The target is an HPt domain-containing protein from Aliivibrio.

Target sequence: MINISILEEMFDGDKDILRQLFELYLEEHSTLSDTINEQYKNNKLPELFRTFHTLYGALSNLCEEDILPLIKAIEANAKNHETPPQHSIDSVIAELAKIKQQMTDYLND

Starting minibinder: LSPANQRIVRKLHRGHFRVREYIGPDAPQEFFDRILQRLIAEEPGLADYVREVGAEEYALYKERVRRAAR

Predicted structure:
């Protein structure tokens, strides 16, 4: 989950800034779960590395608090030419759905 | 330069470095930079202002980190 209260504090309560952050994330990552599943299913580890590296950067800048260590672990697996555990992939995909819902709810407010 | 865009540039840089203080320095900057690139695409004259504010806010961030590391 992203910590929206902390994120608002960092941007002086400016809702338009947070909307721009969330719009950019959703624009770049709206099909992210499908992309991850395709890369993982086809063992595309260099692509999986780049996807998770970019994801880590985006979510850390959005004050994500729960799944960042697992994202980093999957990134490291892919970098080292090791297939990540399926359970790890499934956990990230489940959390990404929750994060997308947080952003969608904020944008609809 | 648009006053609204100048304000957004300042808030984005300040907010980014506050987040970086909160979570640590290891995240790539590409996500943050892409928002700034969208503003520059809208108003190209912002490019120098973005660079100048970025340098100023980075210097302030470094000072805050240095003082906290005592």
């Amino acid at each position: 989950m992203i910590n929206i209260s902390i994120l608002e504090e960092m941007f002086d309560g400016d809702k338009d800034i947070l909307r721009q952050l969330f719009e950019l994330y959703l624009e770049e990552h709206s099909t992210l779960s499908d992309t991850i599943n395709e890369q993982y299913k086809n063992n595309k580890l260099p692509e999986l590395f780049r996807t998770f590296h970019t994801l880590y950067g985006a979510l850390s800048n959005l004050c994500e608090e729960d799944i960042l260590p697992l994202i980093k672990a999957i990134e490291a697996n892919a970098k080292n030419h090791e297939t990540p555990p399926q359970h790890s992939i499934d956990s990230v995909i489940a959390e990404l759905a929750k994060i997308k819902q947080q952003m969608t709810d904020y944008l609809n407010d | 330069l648009s006053p609204a865009n100048q304000r957004i540039v300042r808030k984005l840089h300040r907010g980014h470095f506050r987040v970086r203080e909160y979570i640590g320095p290891d995240a790539p900057q590409e996500f943050f930079d892409r928002i700034l690139q969208r503003l520059i695409a809208e108003e190209p004259g912002l490019a120098d202002y973005v660079r100048e504010v970025g340098a100023e806010e980075y210097a302030l961030y470094k000072e805050r980190v240095r003082r906290a590391a005592r």

All structures and outcomes below are computed predictions, plausible but not verified by measurement.

The first variant is A27V, and the modelled interface improves. Binder A27 sits in the loop between helices 1 and 2 without a consistent partner, whereas valine rests against target S60 and N61. Binder F31 also gains target N61, while binder I23 lets go of target S60. A small branched side chain probably fills space that alanine leaves empty. This variant becomes the reference, the running best on which new mutations are made and judged.

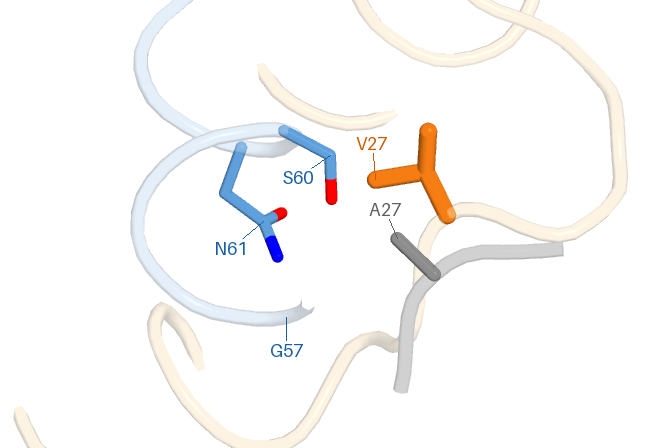
A27V beside target G57, S60 and N61, with the old side chain in gray, the new one in orange and target residues in blue. Each close-up shows one of several predicted models, with close polar atoms joined by dashes; some don't hold up in repeat predictions, and the text doesn't count them.

R18M, in helix 1, is predicted to be harmful. The arginine lies against target M10, hydrogen-bonds to its backbone and forms a salt bridge with target D12. Methionine keeps only the packing. Binder R14 takes over the bridge, but binder K11, V19 and R34 each lose some packing, so the cost may lie partly outside position 18. R18 stays.

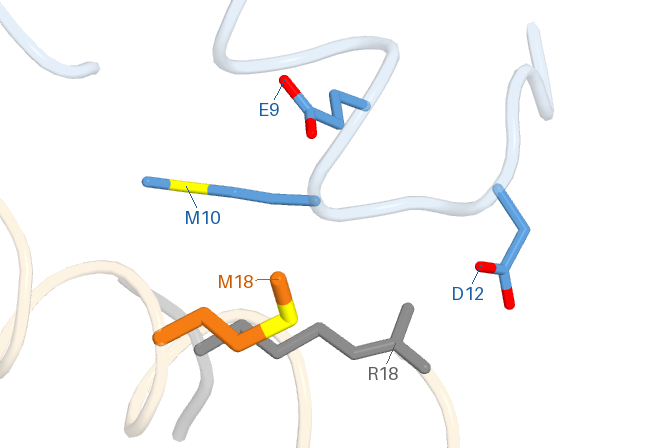
R18M with target E9, M10 and D12.

With I35A, in helix 2, the modelled interface improves. Isoleucine presses against target Q20, L21 and L24, while alanine only grazes the two leucines, and binder R38 now settles against target L24. Less bulk may let the helix sit more comfortably, even with less direct contact. I35A joins the reference.

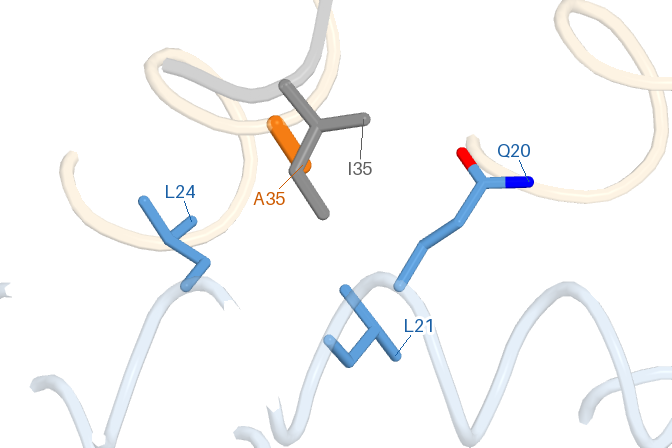
I35A with target Q20, L21 and L24.

V19L+V27A makes the modelled interface deteriorate sharply. In helix 1, binder V19 touches target M10, N61 and C63, and leucine retains only N61. Returning to alanine at position 27 gives up the loop's contacts with target S60 and N61. That reversal undoes an earlier gain and probably contributes, but the leucine's share cannot be separated out. Both valines stay.

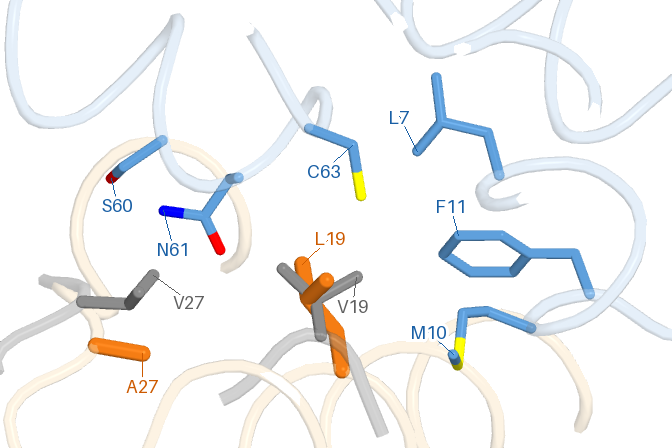
V19L+V27A with target L7, M10, F11, S60, N61 and C63.

K11Y is predicted to be very harmful. This helix 1 lysine lies along target D14 and I17 and forms a salt bridge with D14. Tyrosine holds on to I17 alone, and a new contact between binder L12 and target L21 does not make up for it. Lysine seems to suit the site because it offers both a hydrocarbon stem for the isoleucine and a positive tip for the aspartate. The reference keeps K11.

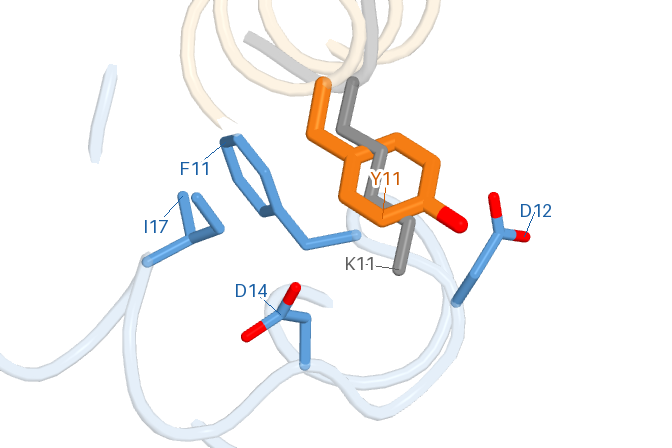
K11Y with target F11, D12, D14 and I17.

Next is I8A+E42R, which is predicted to be helpful. In helix 1, binder I8 brushes target I17 and Q20, and alanine brushes only I17. In helix 2, binder E42 has no lasting contact, and arginine just reaches target Q20. Such faint contacts explain little. A more positive binder may suit this acidic target, but neither mutation is tested alone. Both are carried forward.

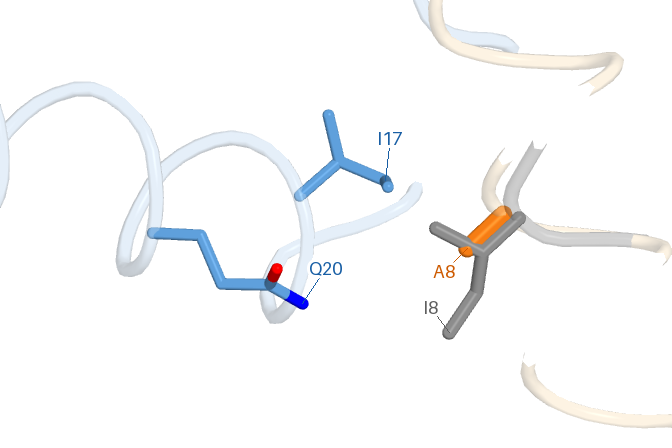
I8A with target I17 and Q20.

A41E leaves the modelled interface essentially unchanged. Neither alanine nor glutamate at this helix 2 position engages the target, which is presumably why the added charge is tolerated. With nothing gained, the reference keeps A41.

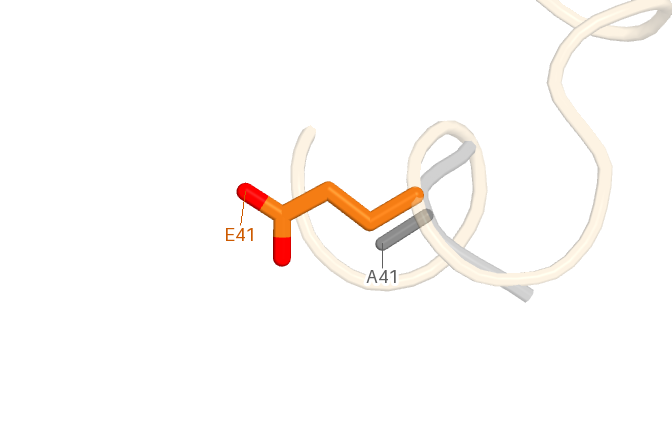
A41E, with no target residue near enough to draw.

Under F32D+R34E, both in helix 2, the modelled interface deteriorates severely. In the reference, binder F32 skims target N61, and binder R34 packs and pairs its charge with target E28. The variant cannot be placed reliably on the target, so its contacts are unknown. Repulsion from target E28 and the cost of burying an aspartate are both plausible causes. Neither mutation is kept.

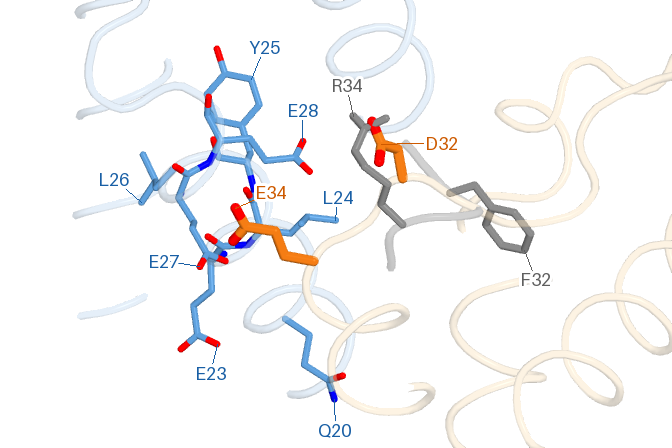
F32D+R34E laid onto the reference pose, with target Q20, E23, L24, Y25, L26, E27 and E28.

V19W is predicted to do substantial harm. Tryptophan keeps the valine's contacts with target M10, N61 and C63, and adds packing and a backbone hydrogen bond at target S60. Its neighbors lose out, however: binder Y22 parts from target I6 and E65, and binder V27 from target S60. The large ring probably crowds them, a reminder to judge a side chain by its surroundings as well as its own contacts. V19 stays.

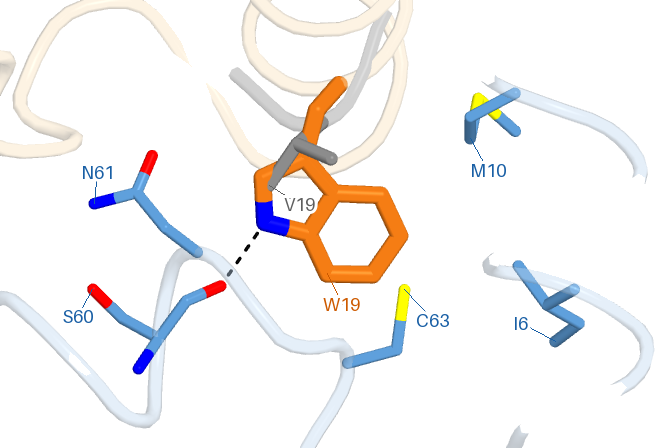
V19W with target I6, M10, S60, N61 and C63.

The helix 2 pair F31H+L39F is predicted to be very harmful. Binder F31 normally nestles among target L21, L24, Y25, A58, N61 and L62, while binder L39 hardly reaches target Q20. No dependable arrangement emerges for the variant. A polar histidine in that largely hydrophobic pocket is the likelier culprit, though the pair does not isolate it. The reference is unchanged.

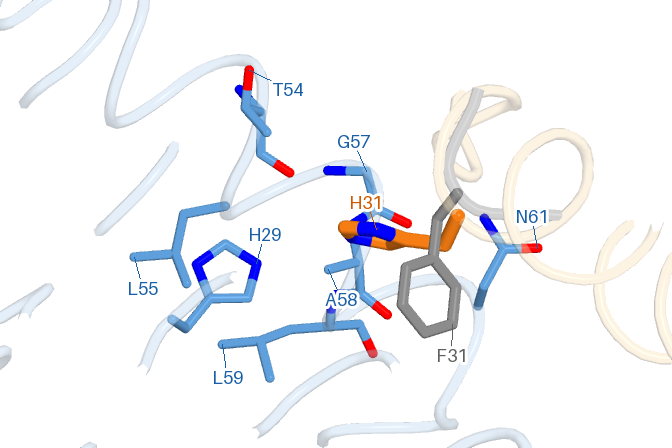
F31H laid onto the reference pose, with target H29, T54, L55, G57, A58, L59 and N61.

With R34Y, the modelled interface deteriorates markedly. The arginine's packing and salt bridge with target E28 disappear. Tyrosine leans on target L24 instead, and binder R38 loses its own contact with that leucine. This suggests that position 34 needs a positive charge facing target E28, which also fits the result for F32D+R34E. R34 is retained.

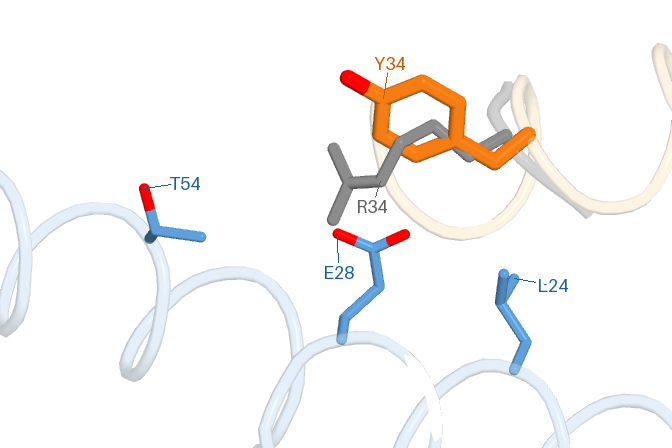
R34Y with target L24, E28 and T54.

F32Y is predicted to be harmful. Where phenylalanine only skims target N61, tyrosine packs against target F11, L21 and N61 and hydrogen-bonds to the N61 backbone. These added contacts do not explain the outcome. Possibly the hydroxyl costs more to bury than its hydrogen bond returns. The mutation is dropped.

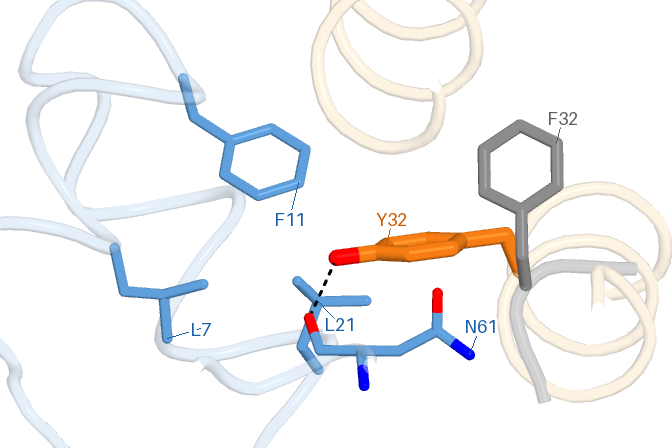
F32Y with target L7, F11, L21 and N61.

V19I is predicted to be harmless, with no clear benefit. Isoleucine preserves the contacts with target M10, N61 and C63 and adds target F11, while binder Y22 loses its hydrogen bond to target E65. The site appears to accept one more carbon on a side chain branched like valine. The reference keeps V19.

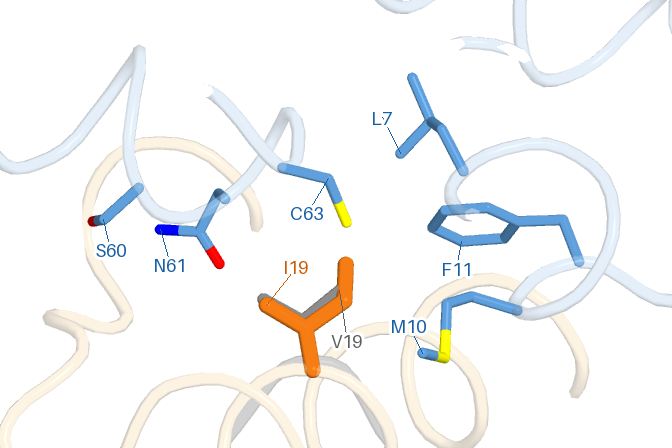
V19I with target L7, M10, F11, S60, N61 and C63.

With F32I, the modelled interface improves. A glancing contact with target N61 becomes proper packing against target F11 and N61, and binder K11 picks up target D12. Since tyrosine reaches those residues too and fares worse, the advantage probably lies in isoleucine's compact, wholly nonpolar shape. F32I enters the reference.

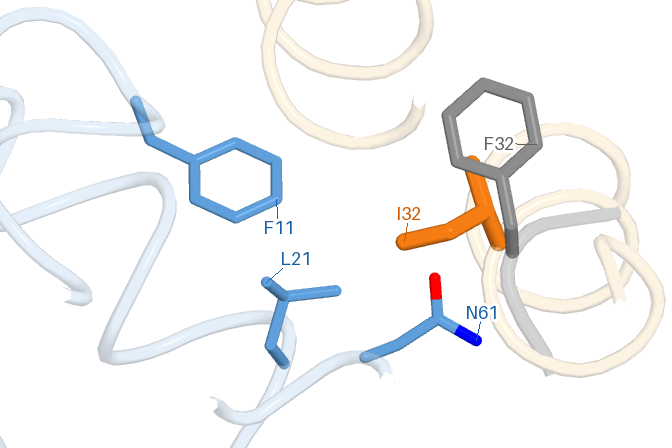
F32I with target F11, L21 and N61.

V19I, now alongside I32, again leaves the modelled interface about as good as before. Valine here touches target M10 and N61, and isoleucine adds target F11 and C63. Binder Y22 and I23 gain packing, while binder K11, L12 and V27 lose some. The shifts seem to cancel, and valine stays.

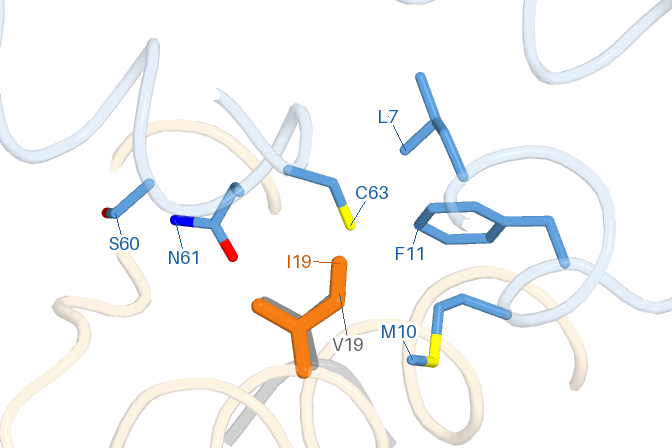
V19I in the I32 background, with target L7, M10, F11, S60, N61 and C63.

G15M, in helix 1, causes the modelled interface to deteriorate greatly. Glycine makes only light contact with target M10 and F11, and methionine packs against both. Binder A8, K11 and L12 gain contacts too, but K11 stops packing against target D14, and binder R18 loses its bonds to target D12 and the M10 backbone. Having no side chain probably lets this helix lie close to the target, and methionine may force it to shift. G15 is kept.

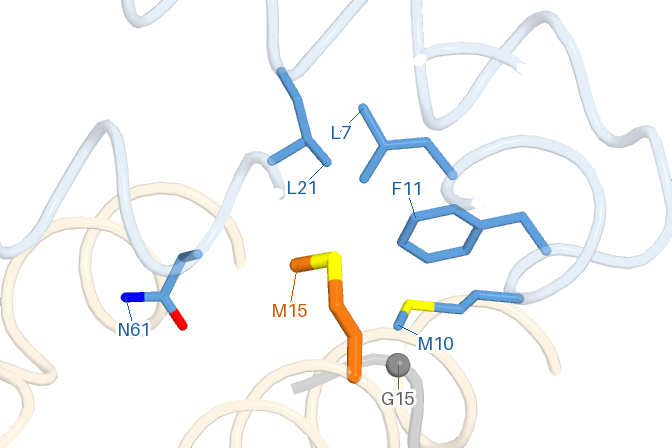
G15M with target L7, M10, F11, L21 and N61.

I23M is predicted to be neutral. At this position near the end of helix 1, isoleucine contacts target L68, and methionine contacts target C63 instead. Binder K11 also slips off target D12. One nonpolar contact apparently serves about as well as the other, and I23 remains.

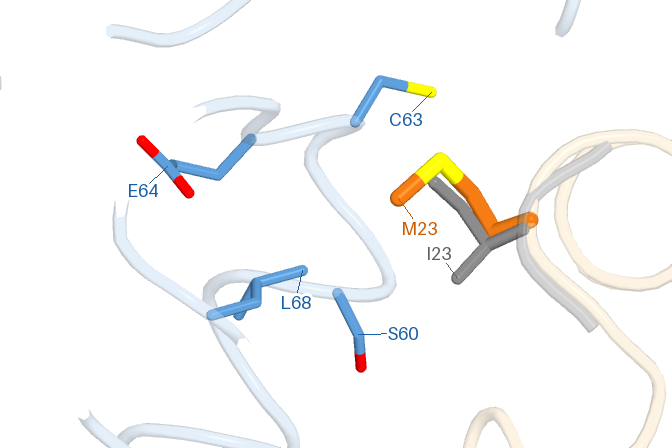
I23M with target S60, C63, E64 and L68.

For L12K, the predicted harm is large. The leucine, in helix 1, sits against target I17 and L21, and with lysine the binder has no trustworthy placement. The likely reason is that a charged group would have to shed water against a greasy patch that offers little in return. L12 stays.

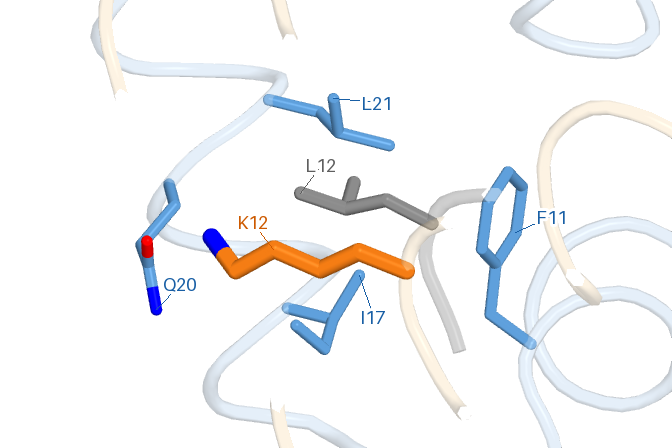
L12K laid onto the reference pose, with target F11, I17, Q20 and L21.

R18L is predicted to be harmless. Leucine still packs against target M10 but gives up the backbone hydrogen bond and the salt bridge to target D12, which binder K11 now supplies. R18M loses the same bonds and also gets a substitute bridge, yet fares worse than its own reference. Side-chain shape or the different background may be responsible, and the contacts do not settle which. R18 is retained.

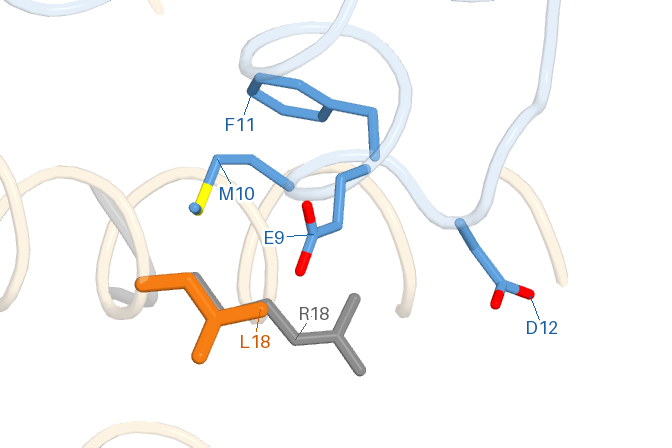
R18L with target E9, M10, F11 and D12.

The best design overall is the reference established by F32I. It carries I8A+A27V+F32I+I35A+E42R, and its modelled interface is confidently placed and far better than that of the starting binder.

Final sequence: LSPANQRAVRKLHRGHFRVREYIGPDVPQEFIDRALQRLIAREPGLADYVREVGAEEYALYKERVRRAAR

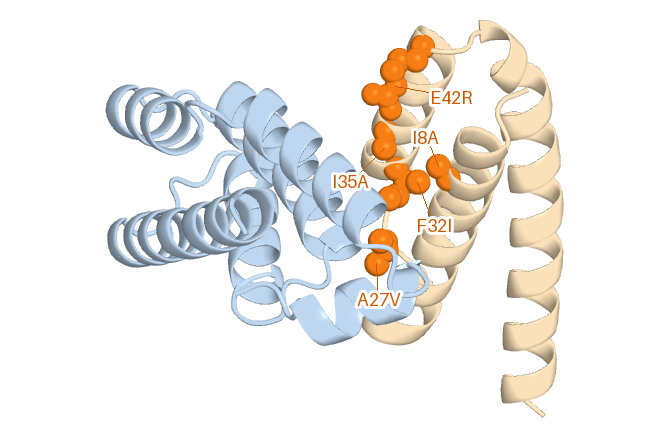
The whole final complex, with the target in pale blue, the binder in pale orange and side chains that differ from the start as orange spheres.

Against this target, the predictions favor a hydrophobic center built from side chains of the proper size. Binder F31 occupies the pocket formed by target L21, L24, Y25, A58 and L62, and binder L12 covers target I17 and L21. Around target N61, compact branched residues do best: valine or isoleucine at binder position 19, valine at 27 and isoleucine at 32. Binder H16 and the backbone of binder P28 hydrogen-bond to that asparagine, and binder Y22 covers target I6, although none of these three is varied. Small residues are favored at binder positions 15 and 35, glycine and alanine respectively.

Around that center, the predictions favor positive side chains facing the target's acids: binder K11 with target D14, binder R34 with target E28, and the unvaried binder R38 with target E27. Binder R18 pairs with target D12, though leucine is tolerated there, as are methionine at 23 and glutamate at 41. The changes to avoid are bulk at binder position 15, a large ring at 19, tyrosine in place of the charges at 11 and 34, and charged or polar groups at 12, 32 and probably 31.